The target is a P2X purinoreceptor 7 intracellular domain-containing protein from the frog family Pipidae.

Its sequence is: MSGYNDFMFYESDYEDGESDYEGTCDWCKCDHCSYIGEYNLCCQDIPKIFRKTQEYGVPCITLHPGFEPVVLNDFVLETAYCGYHPYKNWENYYPQYRYTAYRQLVRWCWGYLGKNNRVQLPSCAISKIRRTFN

The binder is an antibody Fv, which starts as: VH: QVQLVESGGGVVQPGRSLRLSCAASGFSISNIFLHWVRQAPGKGLEWVALISPNGANTYYSDSVKGRFTISRDNSKNTLYLQLKSLRPDDTAVYYCVGDEEGSDSDLFAHWGQGTLVTVSS VL: DIQMTQSPSSLSASIGDRVTITCRASRHYINFVNWYQHKPGRAPKLLIYENSNLEAGVPSRFSGSGSGTDFTFTISSLQPEDFATYYCQQDFVTPDAFGGGTKVDIK

A model of the two together, with the target as the first chain:
């Protein structure tokens, strides 16, 4: 029970908002941002993510060599889902991929944060996840 | 044994410039983010600027953007702040600040004792 | 930018009292708050990081908790050396932001 109390990604915190579009965003420093909702955040303005990108010399978290295997790999996401939701079935459809990907990104960047602790994710990563699992 | 020591503070007239230095000893600054934080008389702490380990990335608070320049010299184990176009509300104790070694975030574990900058006519 | 609203701005308490200080973030999803102690004429000192983790060498009477937008810092039994001003700081989004500080005076 308590092992299931990491970040709670209820329904649509990362699924709310308008459709992605690619284009110039004045606030974007990584060149991969999109408008995805009411509050948009560049990955380069998040110290934990910025430092992770600096370590590998990449301008954006979606270009980090760990992003695809951790966040976008179908088999990794299936396995992670089973760990996050031991009482639910993997049904192999896109909302399960996306919600699992968001949680994988949080675990990769912040680790376990405790019950009810949530973080805002960067728009570049949310956009990439949505485009990959649509 | 880990120590940060600021220098270069003083009394200056509005519109003048100062250069603050911060010398580190007992550890290397080359792998950590460095910051300046200031405290005006009777006020709280205010973050001023940061610089990345290799010096390629800097960020400034809106109150100092365009007037202050943060820089570092890793070979001298030293952080700098160039203060230009000084105003009376820049009067403060300026602290040199380093992140906790190995930290992935702005954890201000290393603080100098501060240097006082007074801007008055 | 994120604002951190810290309260109270000052308090007086007796030795042995439990002291609680709060910080509120101006936005949701800011869940990383650090706490500092600042004594006159000295450098600030990190006490608590990431809401609730005690920095090495800091007495266990200091603690932190909170999530979402509301964070608390507690001294379980106030000691004479705890006379200081305490600050919260968010470090999730650049630029960093400090709370306005809480001056703790001992009666």
């Amino acid at each position: 029970m308590s092992g299931y109390n990491d970040f709670m990604f209820y329904e649509s915190d990362y699924e709310d908002g308008e459709s992605d579009y690619e284009g110039t965003c004045d606030w974007c420093k990584c060149d991969h941002c999109s408008y995805i909702g009411e509050y948009n955040l560049c990955c380069q303005d998040i110290p934990k993510i910025f430092r992770k990108t600096q370590e590998y010399g990449v301008p954006c978290i979606t270009l980090h060599p760990g992003f695809e295997p951790v966040v976008l790999n179908d088999f990794v996401l299936e396995t992670a889902y089973c760990g996050y939701h031991p009482y639910k079935n993997w049904e192999n459809y896109y909302p399960q991929y996306r919600y699992t990907a968001y949680r994988q990104l949080v675990r990769w960047c912040w680790g376990y944060l405790g019950k009810n602790n949530r973080v805002q994710l960067p728009s570049c990563a949310i956009s990439k996840i949505r485009r990959t699992f649509n | 044994q880990v120590q940060l020591v600021e220098s270069g503070g003083g009394v200056v007239q509005p519109g003048r410039s100062l250069r603050l230095s911060c010398a580190a000893s007992g550890f290397s600054i080359s792998n950590i983010f460095l910051h300046w934080v200031r405290q005006a008389p009777g006020k709280g702490l205010e973050w001023v600027a940061l610089i990345s380990p290799n010096g390629a990335n800097t960020y400034y608070s809106d109150s100092v953007k365009g007037r202050f320049t943060i820089s570092r010299d890793n070979s001298k184990n030293t952080l700098y702040l160039q203060l230009k176009s000084l105003r009376p509300d820049d009067t403060a104790v300026y602290y040199c600040v380093g992140d906790e070694e190995g930290s992935d975030s702005d954890l201000f574990a290393h603080w100098g004792q501060g240097t006082l900058v007074t801007v008055s006519s | 930018d994120i604002q951190m609203t810290q309260s109270p701005s000052s308090l007086s308490a007796s030795i042995g009292d439990r002291v609680t200080i709060t910080c509120r973030a101006s936005r949701h999803y800011i869940n990383f708050v650090n706490w500092y102690q600042h004594k006159p004429g000295r450098a600030p000192k990190l006490l608590i990081y990431e809401n609730s983790n005690l920095e090495a060498g800091v007495p266990s009477r200091f603690s932190g908790s909170g999530s979402g937008t509301d964070f608390t810092f507690t001294i379980s039994s106030l000691q004479p050396e705890d006379f200081a001003t305490y600050y919260c700081q968010q470090d999730f989004v650049t630029p960093d932001a400090f709370g306005g500080g809480t001056k703790v005076d001992i009666k």

The site has a helical stretch presenting P47, K48, F50, R51 and Q54, next to a largely hydrophobic patch formed by L41, I46, W110, L113 and the loop from N116 to Q120. Target residues carry no prefix, while H: and L: mark the binder's heavy and light chains, each numbered sequentially rather than by an antibody convention. At the outset, the heavy chain covers F50 and pairs H:D99 and H:D106 with R51, while the light chain takes the hydrophobic patch. Every structure and every effect on binding here comes from computation, not experiment. Each mutant is built on and compared with the parent, the best design so far.

We begin with L:N31I and L:F92G, and predicted binding improves. In CDR-L1, isoleucine gives up the asparagine's hydrogen bond to the R118 backbone, but stays against N117 and R118 and also reaches L113 and V119. In CDR-L3, glycine abandons nearly all the ring's packing on I46, W110, V119 and Q120. Elsewhere, L:S67 meets N116, and H:S103 and H:S105 lose their backbone hydrogen bonds to R51. The isoleucine's nonpolar contacts plausibly outweigh the losses, though neither change is tested alone. Both carry forward.

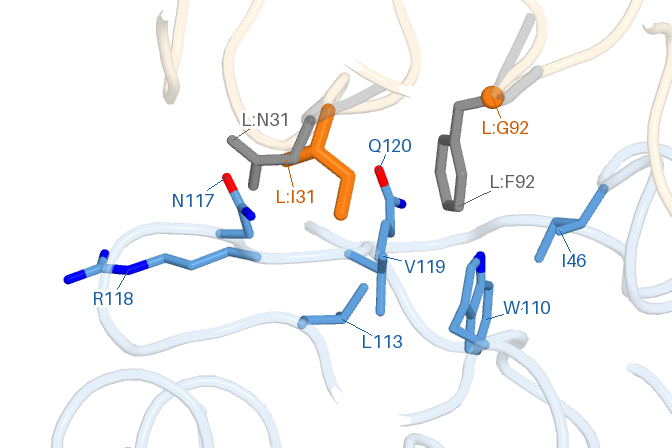
L:N31I and L:F92G near I46, W110, L113 and N117 to Q120, with old side chains in gray, new ones in orange and target residues in blue. Each close-up shows one of several predicted models, with close polar atoms joined by dashes; some don't hold up in repeat predictions, and the text doesn't count them.

Next come H:S105I and L:Y29E, and modelled affinity worsens sharply. In the parent, H:S105 rests against K48, while L:Y29 hydrogen-bonds to D13 and lies on Y39 and R118 to Q120. The mutant cannot be placed reliably, so its contacts are unknown. Glutamate would remove the ring and bring a negative charge near D13, but the bulkier isoleucine could also contribute. The parent stays.

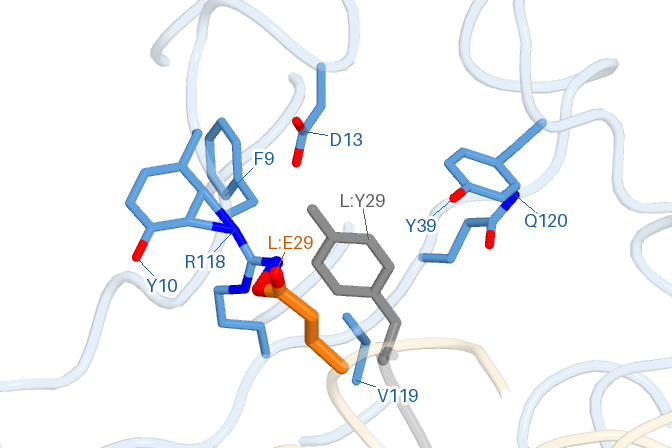
L:Y29E, with target residues including D13, Y39 and R118 to Q120.

Following H:D104N, L:Y29L, L:N51Q and L:G92A, expected affinity falls far below the parent's. H:D104 had a salt bridge and a backbone hydrogen bond with K48, whereas L:N51 and L:G92 only grazed the target. Leucine cannot reproduce the L:Y29 hydrogen bond to D13, and asparagine cannot form a salt bridge. With four changes and no trustworthy structure, the cause remains open, and none is kept.

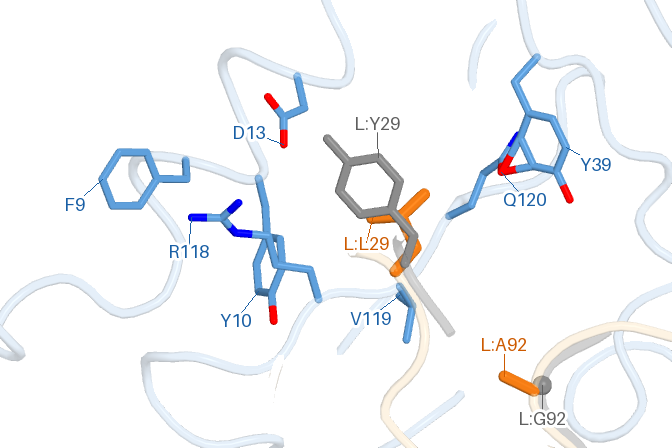
L:Y29L and L:G92A, shown with D13, Y39 and R118 to Q120 of the target.

What H:F33D and L:V93F do is greatly reduce predicted binding. The H:F33 ring lay against F50, R51 and Q54, and L:V93 against L41. No dependable pose emerges for the mutant. Aspartate might seem a good partner for R51, but it sacrifices the aromatic surface facing F50, and phenylalanine may crowd the valine's space. Both changes are dropped.

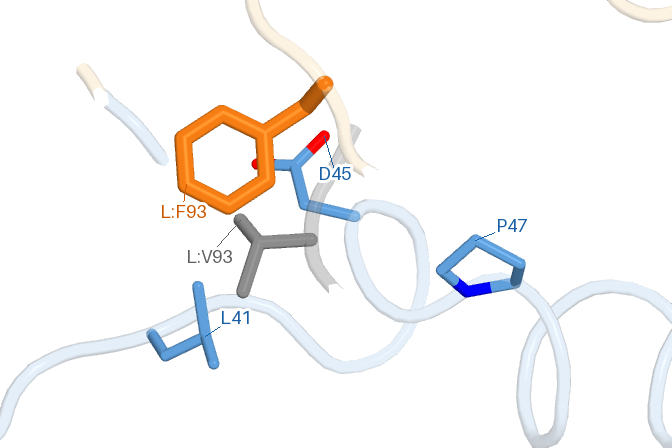
L:V93F overlaid on the parent's pose, beside L41, D45 and P47.

Here is what L:F32H and L:V93T do: they lower computed affinity steeply. L:F32 sat against K48 and W110, and L:V93 against L41. Both replacements roughly preserve shape while adding polarity, which probably suits these nonpolar contacts poorly, although the new complex is too uncertain to check. The parent is unchanged.

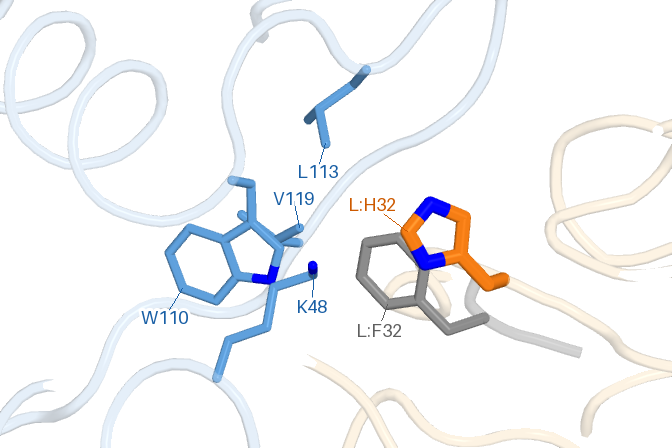
L:F32H among target residues K48, W110, L113 and V119.

The next mutant combines H:S52D, H:D104N, L:Y29M and L:F32W, and predicted binding becomes much worse. Again, only the parent's contacts are reliable. Methionine lacks the hydroxyl that L:Y29 offers D13, tryptophan needs more room beside W110, and asparagine forfeits the charge pairing with K48. Aspartate adds a charge where H:S52 just brushes Q54. Any of these could matter, and all are discarded.

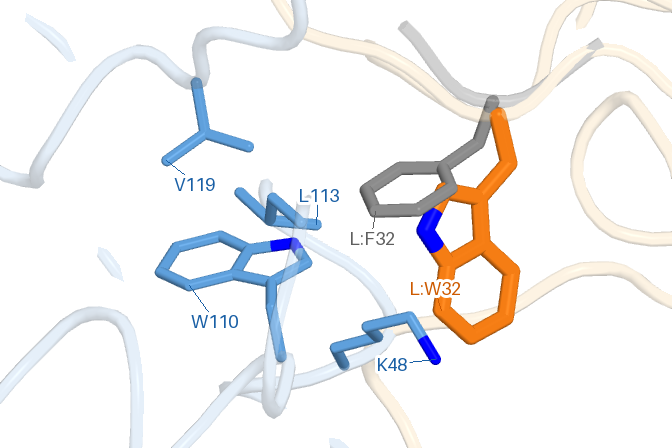
L:F32W superimposed on the parent's pose, with K48, W110, L113 and V119.

Then come L:Y29R and L:E50Y, and modelled affinity is far poorer. Arginine could in principle pair with D13, but would not replace the tyrosine ring along R118 to Q120. Tyrosine at L:50, meanwhile, cannot keep the glutamate's salt bridge to K48. These are only possible reasons, since the mutant has no convincing placement, and the parent stands.

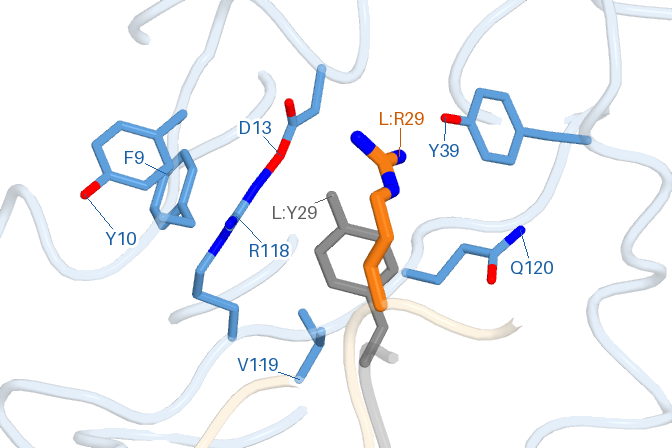
L:Y29R, with target residues including F9, Y10, D13 and Y39.

After L:T94W alone, expected affinity increases over the parent's. Threonine touched D45 and made a main-chain hydrogen bond with it. Tryptophan keeps both interactions and extends onto P47 and F50, whose rings are natural partners for an indole. That added packing is the likely source of the gain. Elsewhere, H:S105 regains its bond to R51, while H:F33 leaves Q54 and H:Y59 leaves K29. This mutant becomes the parent.

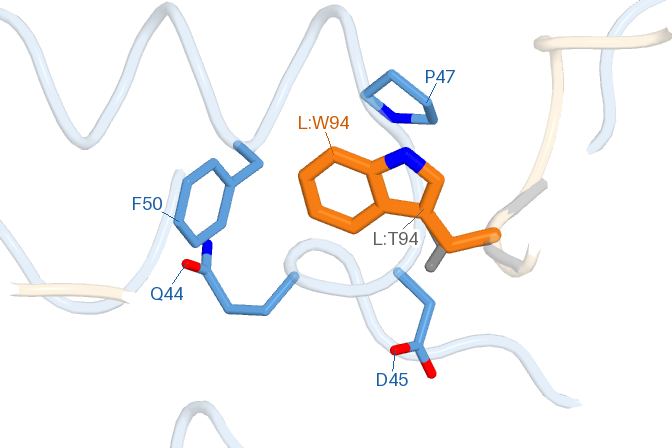
L:T94W beside target residues Q44, D45, P47 and F50.

What L:V93Y and L:W94K do is reduce predicted binding. Tyrosine keeps L41, adds I46 and Q120, and hydrogen-bonds to the Q120 backbone. Lysine retains the main-chain bond to D45 and still touches P47 and F50. The contacts therefore do not explain the loss, though a flexible, charged chain may cover those rings less well than an indole. Neither change is retained.

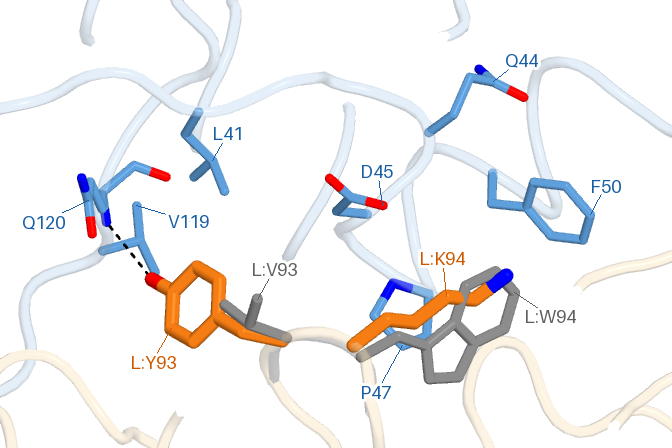
L:W94K and L:V93Y, with target residues including L41, D45, P47, F50 and Q120.

As for H:F33Y, it leaves computed affinity about the same. Tyrosine sits against F50 and R51 just as phenylalanine did, and H:D104 picks up a backbone hydrogen bond with K48. The ring seems to do the work, with the hydroxyl finding no target partner. The parent keeps phenylalanine.

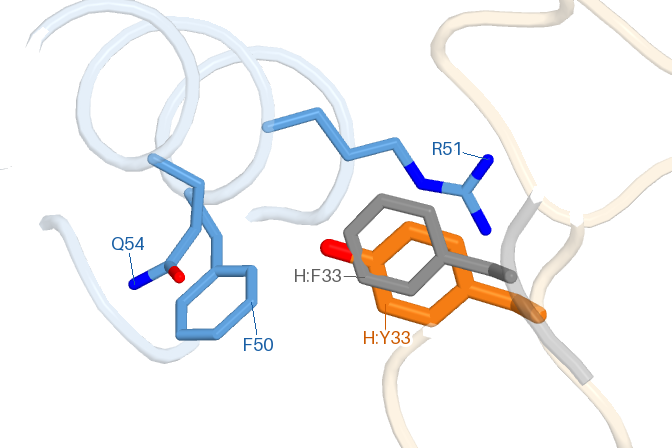
H:F33Y next to target residues F50, R51 and Q54.

We turn to H:N57T with H:D104N, and predicted binding roughly holds. Threonine stays on F50 but loses the hydrogen bond to Q54. H:N104 remains against K48, with a backbone hydrogen bond in place of the salt bridge. Either the lost interactions contribute little or the effects offset each other. The parent stays as it is.

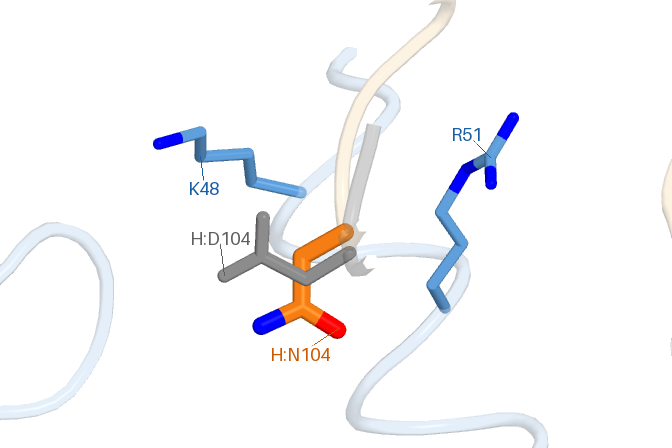
H:D104N alongside target residues K48 and R51.

Next, H:N57T and H:D104N return with H:S52T and L:G92F, and modelled affinity improves. The repeated pair makes the same contacts as before. H:T52 now leans on F50, which serine only skimmed, and the restored L:F92 covers L41, I46, W110, V119 and Q120, where glycine offered almost nothing. H:Y59 and L:R27 regain K29 and Y39 respectively, while L:E50 loses its salt bridge to K48. Since the repeated pair was neutral, the gain probably comes from the packing at L:92, H:52 or both. All four changes enter the parent.

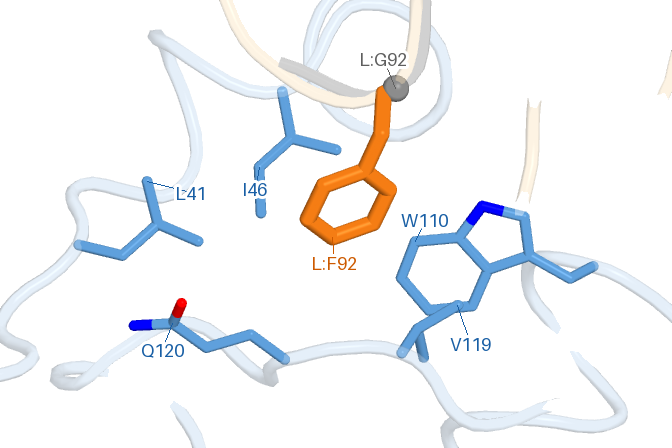
L:G92F among target residues L41, I46, W110, V119 and Q120.

Following H:F33Y and H:S103D, expected affinity decreases relative to this parent. Tyrosine again preserves the contacts with F50 and R51, but H:D103 loses the serine's backbone hydrogen bond to R51 and scarcely reaches that residue. H:F33Y was neutral earlier, so aspartate is the likelier cause, perhaps because it unsettles an already acidic CDR-H3. Both are left behind.

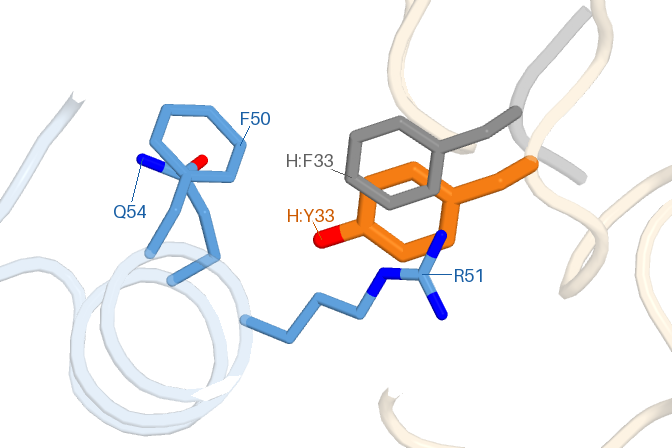
H:F33Y shown with F50, R51 and Q54 of the target.

What H:Y59W, H:S103H, H:N104M and L:W94R do together is weaken predicted binding. H:W59 keeps K29 but loses the tyrosine's hydrogen bonds to D45 and the Q44 backbone, and L:R94 no longer reaches F50. H:H103 moves its backbone bond from R51 to K48, while H:M104 leaves K48 for L113. The whole pose shifts, bringing H:E101 into a salt bridge with K48 but breaking the bonds from H:D99 and H:S105 to R51. No single change can be blamed for so broad a rearrangement, and none carries forward.

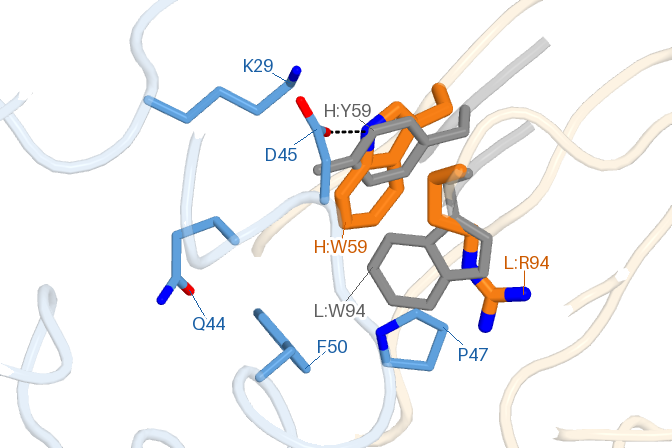
L:W94R and H:Y59W near K29, Q44, D45, P47 and F50.

Here is what L:Y29I does on its own: it lowers computed affinity. Tyrosine hydrogen-bonded to D13 and lay along R118 to Q120, whereas isoleucine makes no lasting contact with the target. Neighbouring L:I30 picks up L113 and N117, apparently without making up the difference. This suggests that hydrophobicity alone cannot replace the tyrosine's reach, ring and hydroxyl. The parent is retained.

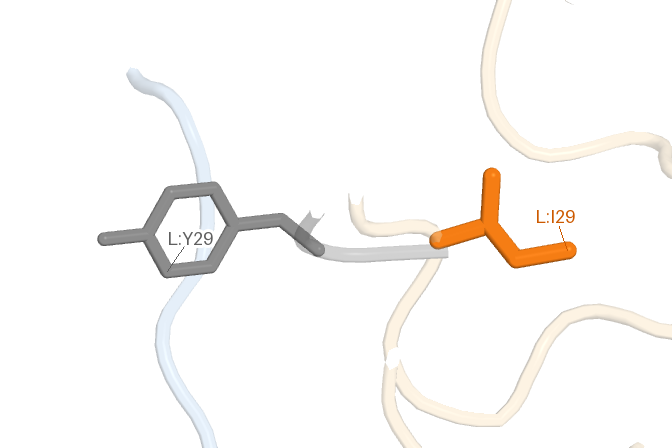
L:Y29I with the parent laid onto the mutant's pose, where no target residue is near enough to be drawn.

The best design overall therefore carries H:S52T, H:N57T, H:D104N, L:N31I and L:T94W, with L:F92 back as it began. It is predicted to bind far better than the starting Fv, and its interface is modelled with confidence.

Its sequence is: VH: QVQLVESGGGVVQPGRSLRLSCAASGFSISNIFLHWVRQAPGKGLEWVALITPNGATTYYSDSVKGRFTISRDNSKNTLYLQLKSLRPDDTAVYYCVGDEEGSNSDLFAHWGQGTLVTVSS VL: DIQMTQSPSSLSASIGDRVTITCRASRHYIIFVNWYQHKPGRAPKLLIYENSNLEAGVPSRFSGSGSGTDFTFTISSLQPEDFATYYCQQDFVWPDAFGGGTKVDIK

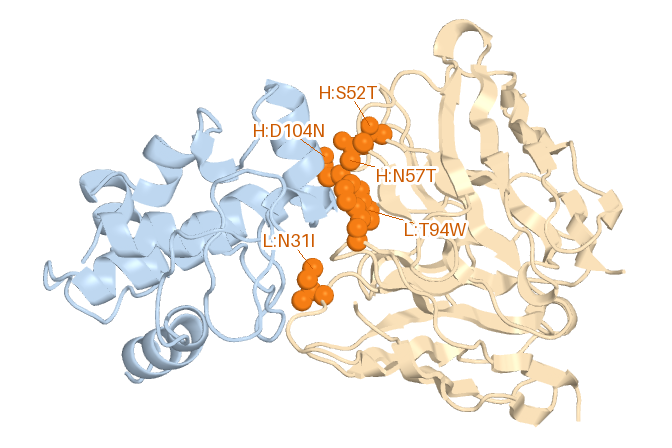
The whole final complex, with the target in pale blue, the binder in pale orange and side chains that differ from the start as orange spheres.

For this target, the predictions favor broad nonpolar coverage supported by well-placed polar bonds. On the hydrophobic patch, that means an aliphatic side chain at L:31 and phenylalanines at L:32 and L:92, although these positions only ever changed alongside others. The clearest individual preferences are tryptophan at L:94, over P47 and F50, and tyrosine at L:29, bridging D13 and the R118 to Q120 loop. Around F50, the favored design has an aromatic ring at H:33 and threonines at H:52 and H:57, with H:Y59 bonding to Q44 and D45. It holds R51 through the acidic H:D99 and H:D106 and the backbones of H:S103 and H:S105, while salt bridges to K48 appear dispensable. The predictions argue against replacing L:Y29 and, more tentatively, against basic residues at L:94, added polarity at L:32 and L:93, and aspartate at H:33 or H:103, however inviting the nearby R51 looks.